# Side-chain replacements in a minibinder against a BFN domain-containing protein

The target was a bacterial BFN domain-containing protein.

Target sequence: MIEMKVAGIALDAATRSPIVLLRDASERRALPIFIGQDQARSIIGALENHKPPRPLTHDLFVNLMDSWEMTLERIVIHSLQDNTFYAVLIMRQGDIKKEIDARPSDAIALALRTDSPIWVMEEVVADASIPVDREADEAERRAFRDFVSNLSPQDLIKRSDFRKKDEAQ

Starting binder: QEELKEFLKEFGEKVYYRIKNGRPSSFILSKEDIYVYFRVPEGIRSEEAIKERLAKAFRVMLEEYEKRQ

The two are predicted to dock like this:
């Protein structure tokens, strides 16, 4: 298993949908996980240490765990099947341990609030993570540079349909 | 145009990318704390289609960067 940290929330270029990015300690790779808007807001709130006036859903879960003296020891993102990531919460109450099935988005939101480690199985990282440029091998780096070298600023402007969508306020 | 050229010259130090069969399959573009992701489905082989997705990703990044200025 590889320990990862939340790097932030990315936007999908096509849909603007939120993606939580996990990054390993060496910053050599990033794991993108598509999430819902509510879960993205919850994760951003935790990253910014925002305290809302009333507890939101993930805050309520933490309060419940605290009330029953339950500890979130870690979360584990353990598999990827048909483009769906699967996670578990590793919970402890005294000497009792439980594994609870959870969406990665909810598991991450709880882990951030409880300062609990995020672990990812090595096969998930191998299948779904994206290496940073300086960690890419020479063949991959060359292929990327060759592909990008044919882009010009004018081509990027012409290929963008940004002006046709009046989405900005 | 000049602003876009300047932005591209200073484009983020960290580009995460995966290459499959000699072609880009996915990217994460990073500048400061702004991240944009895009994926190229395996069925898409056209260089033009891939360039168009990359261009859109750069445009989204520029929009988000301008919002923070």
């Amino acid at each position: 298993m590889i320990e990862m940290k939340v790097a932030g929330i990315a936007l999908d270029a096509a849909t603007r949908s939120p993606i939580v990015l996990l990054r390993d300690a060496s910053e050599r790779r990033a794991l993108p996980i598509f999430i819902g808007q509510d879960q993205a807001r919850s994760i951003i709130g935790a990253l910014e240490n925002h305290k809302p006036p009333r507890p939101l859903t993930h805050d309520l879960f933490v309060n419940l765990m605290d009330s029953w003296e339950m500890t979130l020891e870690r979360i584990v993102i353990h598999s990827l099947q048909d483009n769906t990531f699967y996670a578990v919460l590793i919970m402890r109450q005294g000497d009792i341990k439980k594994e609870i099935d959870a969406r990665p988005s909810d598991a991450i939101a709880l882990a951030l609030r409880t300062d609990s480690p995020i672990w990812v199985m090595e096969e998930v990282v191998a299948d779904a993570s994206i290496p940073v440029d300086r960690e890419a091998d020479e063949a991959e780096r060359r292929a990327f540079r060759d592909f990008v070298s044919n882009l010009s600023p004018q081509d990027l402007i012409k290929r963008s349909d940004f002006r046709k969508k009046d989405e900005a306020q | 145009q000049e602003e876009l050229k300047e932005f591209l010259k200073e484009f983020g130090e960290k580009v995460y990318y995966r290459i499959k069969n000699g072609r880009p399959s996915s990217f994460i573009l990073s500048k400061e704390d702004i991240y944009v992701y895009f994926r190229v489905p395996e069925g898409i082989r056209s260089e033009e289609a891939i360039k168009e997705r990359l261009a859109k990703a750069f445009r989204v990044m520029l929009e988000e960067y301008e919002k923070r200025q």

All structures and binding effects here were computed, not measured, and may be mistaken.

1. Y16M, R18Y and A55M together were predicted to be harmless, leaving the starting design as the running best. The binder shifted: Met16 traded the tyrosine's contacts, including target Ile130 to Val132, for target Phe144, while Met55 reached target Leu151 and Leu156. Binder Tyr17 lost its backbone hydrogen bond to target Pro131, so gains and losses may have cancelled.

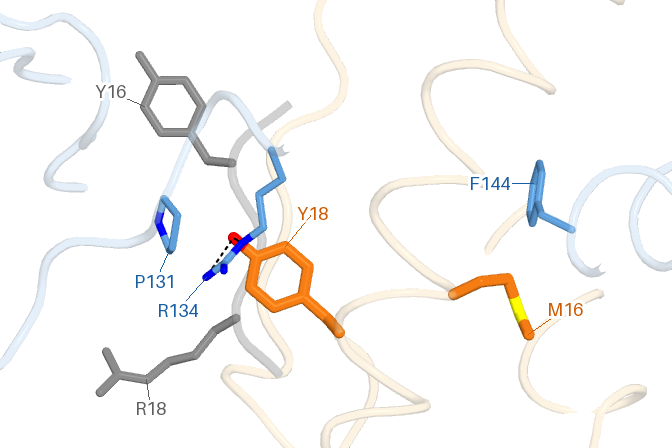
Y16M and R18Y (old side chains gray, new orange) near target Pro131, Arg134 and Phe144 (blue), with the old binder laid onto the new pose. The close-ups each come from a single predicted structure, whose polar contacts are dashed; the text counts only contacts that most of the models share.

2. The mutant with K14N, Y35N and A57G came out neutral in the prediction and was not kept. The pose moved, and loop residue Asn14 lost the salt bridge to target Glu27. In the binder's third strand, Asn35 still touched target Ala10 and Leu21 and retained the backbone bond to Leu11, suggesting that the ring was dispensable.

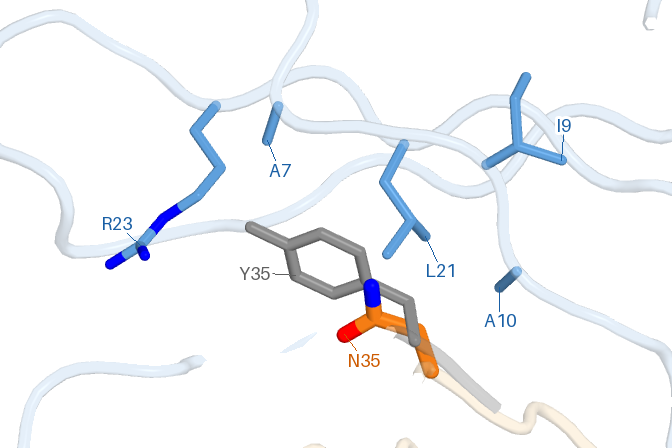
Y35N beside target Ala7, Ala10 and Leu21.

3. Y16V, Y17L and E47F were predicted to be very harmful. The two first-strand tyrosines had covered target Ile130 to Asp133, with Tyr17 hydrogen-bonding to Asp133, and binder Glu47 had rested on target Phe147. Smaller aliphatic residues may have covered that stretch poorly, but the mutant could not be placed reliably enough to tell.

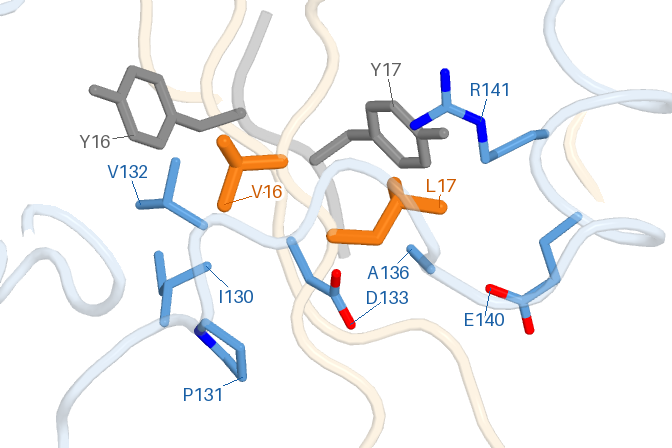
Y16V and Y17L near target Pro131, Val132 and Asp133.

4. Pairing L8H with P24L was harmful in the prediction. Binder Leu8 had lain against target Leu156, and binder Pro24 against target Phe147. Histidine is more polar than leucine, and removing proline loosens a backbone; without a dependable pose, either could have been responsible.

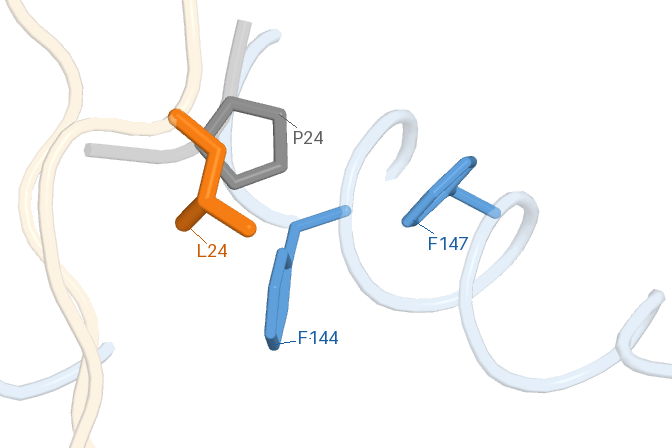
P24L with target Phe144 and Phe147.

5. For V15I, Y37P and K67E, the predicted effect was severely harmful, and no clear binding mode emerged. Binder Tyr37 had formed backbone hydrogen bonds with target Leu11 and Ala13 while covering Ile19, Pro32, Phe34 and Ile130. Proline lacks the amide hydrogen used in strand pairing, making it the likeliest cause, although it was not tested alone.

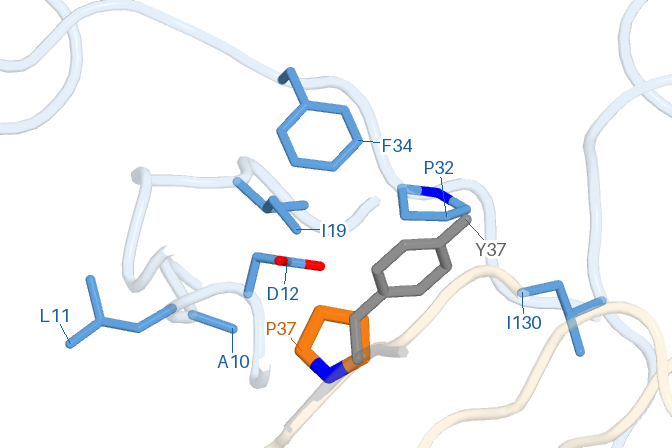
Y37P among target Leu11, Ile19, Pro32 and Phe34.

6. K14R with Y35P was predicted to be very harmful, and the binder's placement became uncertain. Arginine preserved the loop's positive charge, whereas proline landed where the binder's backbone had bonded to target Leu11. Disrupted strand pairing was again a plausible explanation.

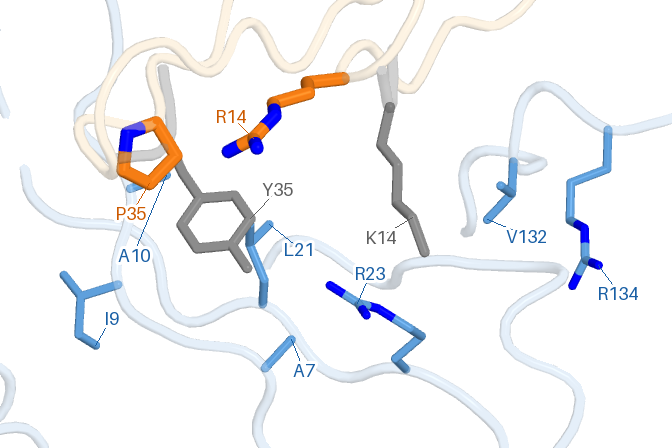
Y35P and K14R with target Ala10, Leu21, Val132 and Arg134.

7. Y37F and F58I were predicted to be helpful, and this mutant became the running best. Binder Phe37 kept the tyrosine's backbone bonds and packing partners, and Ile58, in the second helix, still met target Leu156. Dropping a hydroxyl may have suited the nonpolar patch around target Ile19 and Phe34, but the unchanged contacts did not explain the gain.

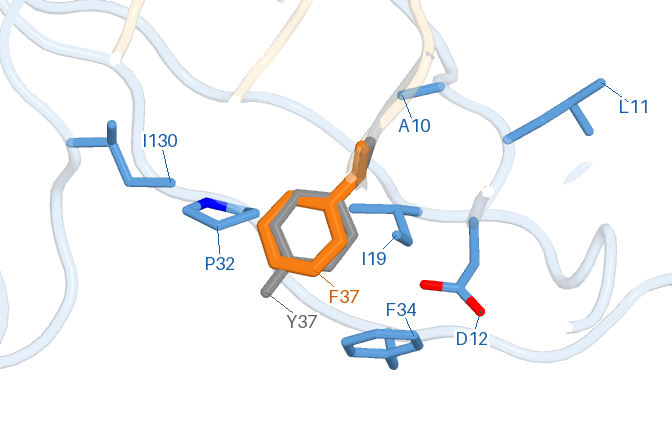
Y37F among target Ile19, Pro32, Phe34 and Ile130.

8. The combination of Y17F, S26I and I50L was computed to be strongly harmful. Binder Tyr17 had hydrogen-bonded to target Pro131 and Asp133 and leaned on Glu140, Arg141 and Phe144; in the shifted pose, Phe17 touched only Glu140. Binder Ile26 reached target Ile130, and Leu50 stayed on target Phe147. The missing hydroxyl was a reasonable but unproven suspect.

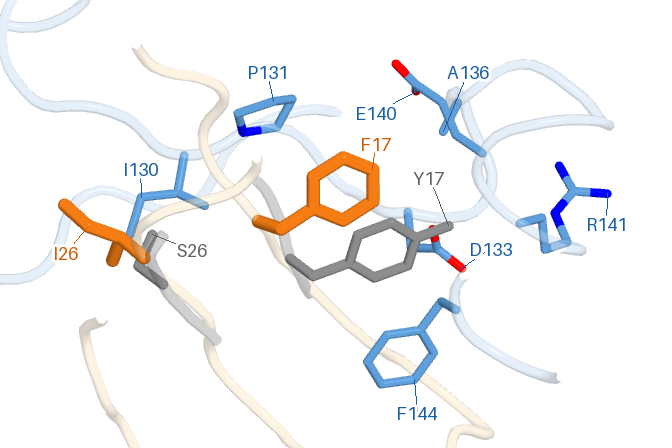
Y17F and S26I near target Ile130, Asp133 and Glu140.

9. R18K, P24I and E52F were predicted to do substantial harm. Binder Lys18 bonded to the target backbone at Asp127 instead of Ser129, and binder Phe52 found target Arg159. Meanwhile, Ile24 lost the proline's contact with target Phe147, and binder Phe27 left target Phe144. Uncovering those rings may have outweighed the new contacts.

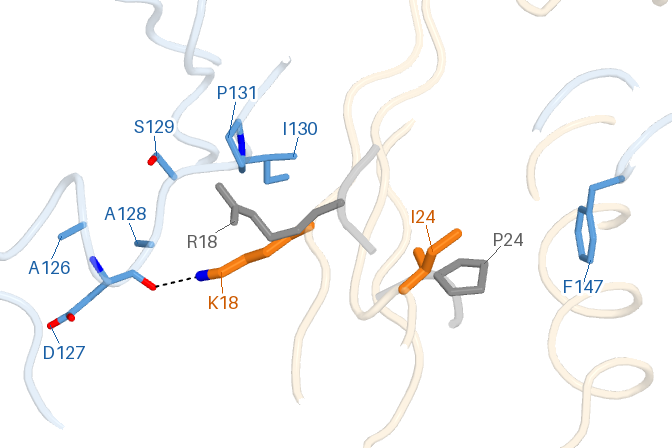
R18K and P24I with target Asp127, Ser129 and Phe147.

10. I28L, F38L and R59E were helpful in the prediction, and all entered the running best. Binder Leu28 kept target Leu21 but released Ile130, and binder Leu38 gained target Ala13. Glu59 formed a salt bridge with target Arg159, where two arginines had been neighbours. Better charge pairing may have contributed, even as binder Tyr17 lost its backbone bond to target Pro131.

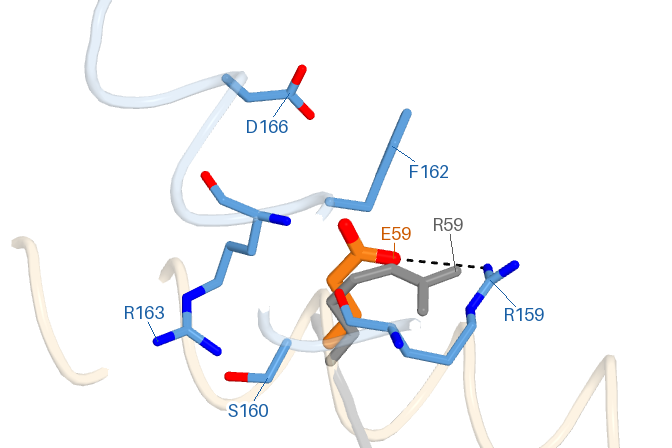
R59E near target Arg159, Ser160 and Phe162.

11. Making F37W, I58Y and L62Q was predicted to be harmless but no improvement, so the running best stood. Binder Trp37 preserved the backbone bonds and most of the packing, losing target Phe34, so a larger ring apparently fitted. Tyr58 only grazed target Leu156, and binder position 62 had no lasting contact before or after.

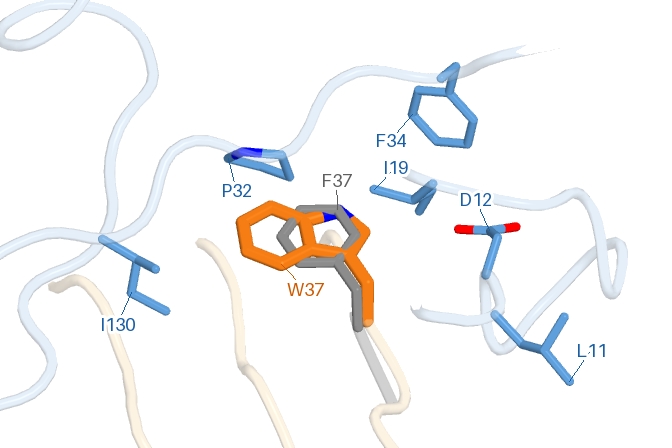
F37W among target Ile19, Pro32, Phe34 and Ile130.

12. Y16W, F37M and E66H were predicted to be harmful. Binder Met37 held the strand pairing but lost target Phe34 and Ile130, and His66 gave up a salt bridge to target Arg163. A new hydrogen bond from binder Trp16 to the backbone of target Val132 seemingly did not compensate. Flexible methionine may have covered the patch less well than a ring.

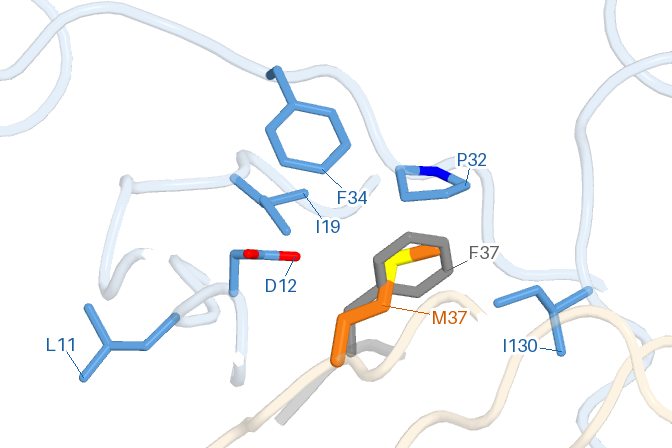
F37M with target Ile19, Pro32, Phe34 and Ile130.

13. With L28Y, F37I and A55Y, the modelled effect was very harmful, and no trustworthy pose remained. The binder had lost its ring at position 37 while adding bulk at positions that had faced target Leu21 and Arg159. Poorer coverage or crowding could each have mattered.

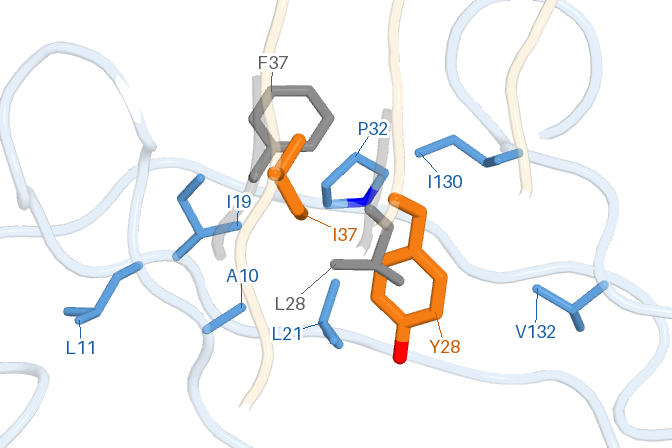
F37I and L28Y near target Ile19, Leu21 and Ile130.

14. Y35A plus A57L was predicted to be highly harmful, leaving the binding geometry unresolved. Asparagine at binder position 35 had been tolerated, so ring loss alone was a weak explanation. Alanine may have been too short for target Ala10 and Leu21, or binder Leu57 too large where alanine had skimmed target Ala13.

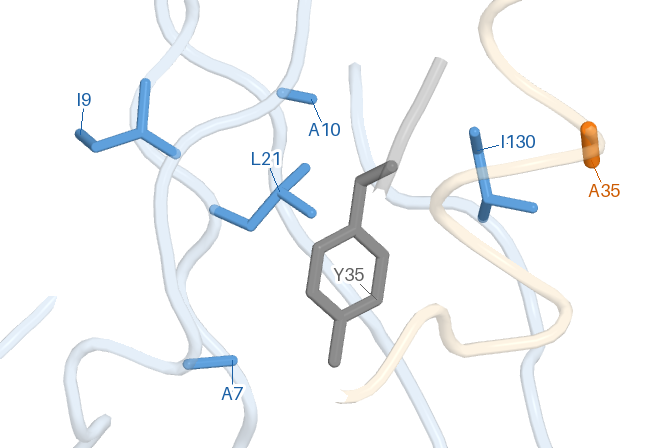
Y35A, laid onto the earlier design's pose, beside target Ala10 and Leu21.

15. The replacements Y16I and E59L were very harmful in the prediction. The binder moved, with Ile16 touching target Ile130 as well as Val132. Binder Leu59 lay against target Leu156 and Ser160, and the salt bridge to Arg159 was gone. Losing that charge pair may have cost more than the new packing returned.

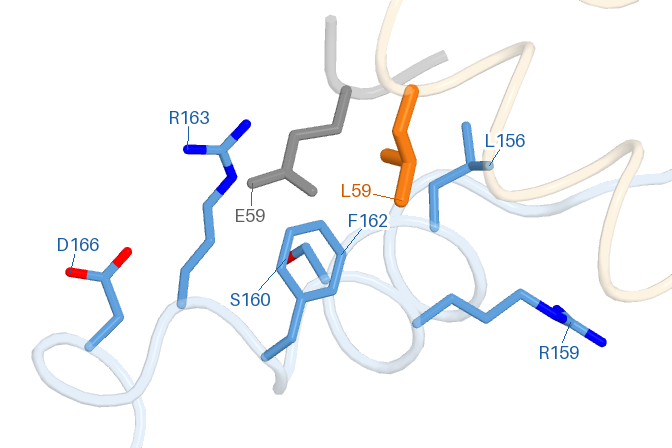
E59L near target Leu156, Arg159 and Ser160.

16. K51R, A55E and E66K, all in the binder's second helix, were predicted to be harmless and were not carried forward. Arg51 kept only target Leu151, Glu55 left target Arg159, and Lys66 lost the salt bridge to target Arg163. That bridge therefore looked dispensable, pointing toward the other replacements in mutant 12.

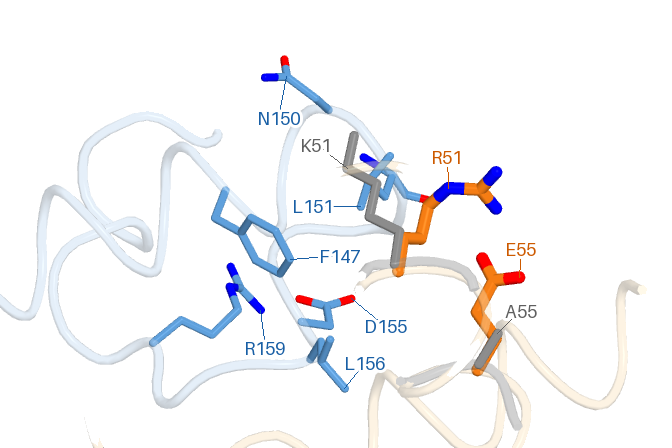
K51R and A55E with target Phe147, Leu151 and Arg159.

17. F11V, E13Q and S26M were predicted to be helpful and were kept. In the binder's first helix, Val11 settled against target Val148, whereas phenylalanine had only brushed Phe144, and Gln13 lost a backbone hydrogen bond to target Arg134. Second-strand Met26 rested on target Ile130, which serine had scarcely reached. The added nonpolar contact plausibly explained the gain.

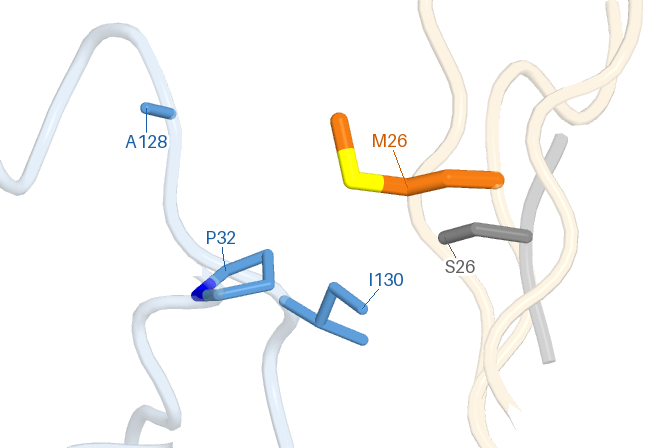
S26M beside target Pro32, Ala128 and Ile130.

Mutant 17 was the best overall, with predicted binding far better than the start's. It carried F11V, E13Q, S26M, I28L, Y37F, F38L, F58I and R59E.

Final binder: QEELKEFLKEVGQKVYYRIKNGRPSMFLLSKEDIYVFLRVPEGIRSEEAIKERLAKAIEVMLEEYEKRQ

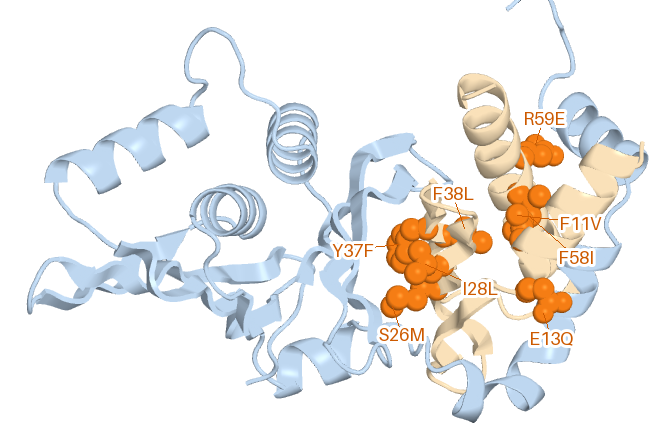
The final complex, with the target pale blue, the binder pale orange and side chains that differ from the start as orange spheres.

The predictions favored a binder whose third strand paired with target Leu11 and Ala13 through positions 35 and 37. An aromatic residue at 37, phenylalanine in the best design, suited target Ile19, Pro32, Phe34 and Ile130, while 35 accepted tyrosine or asparagine. Nearby, nonpolar binder residues at 26, 28 and 38 covered target Ile130, Leu21 and Ala13.

They also favored covering target Phe144, Phe147, Val148 and Leu151, using binder Tyr17, Pro24 and Phe27 along with aliphatic residues at 8, 11, 50, 54 and 58. Glutamate appeared suitable at binder position 59, although its salt bridge did not persist in the final model.

Because replacements came in groups, these preferences remained inferences. The predictions argued against proline at binder positions 35 or 37, a nonaromatic residue at 37, and replacing binder Tyr17 or Pro24.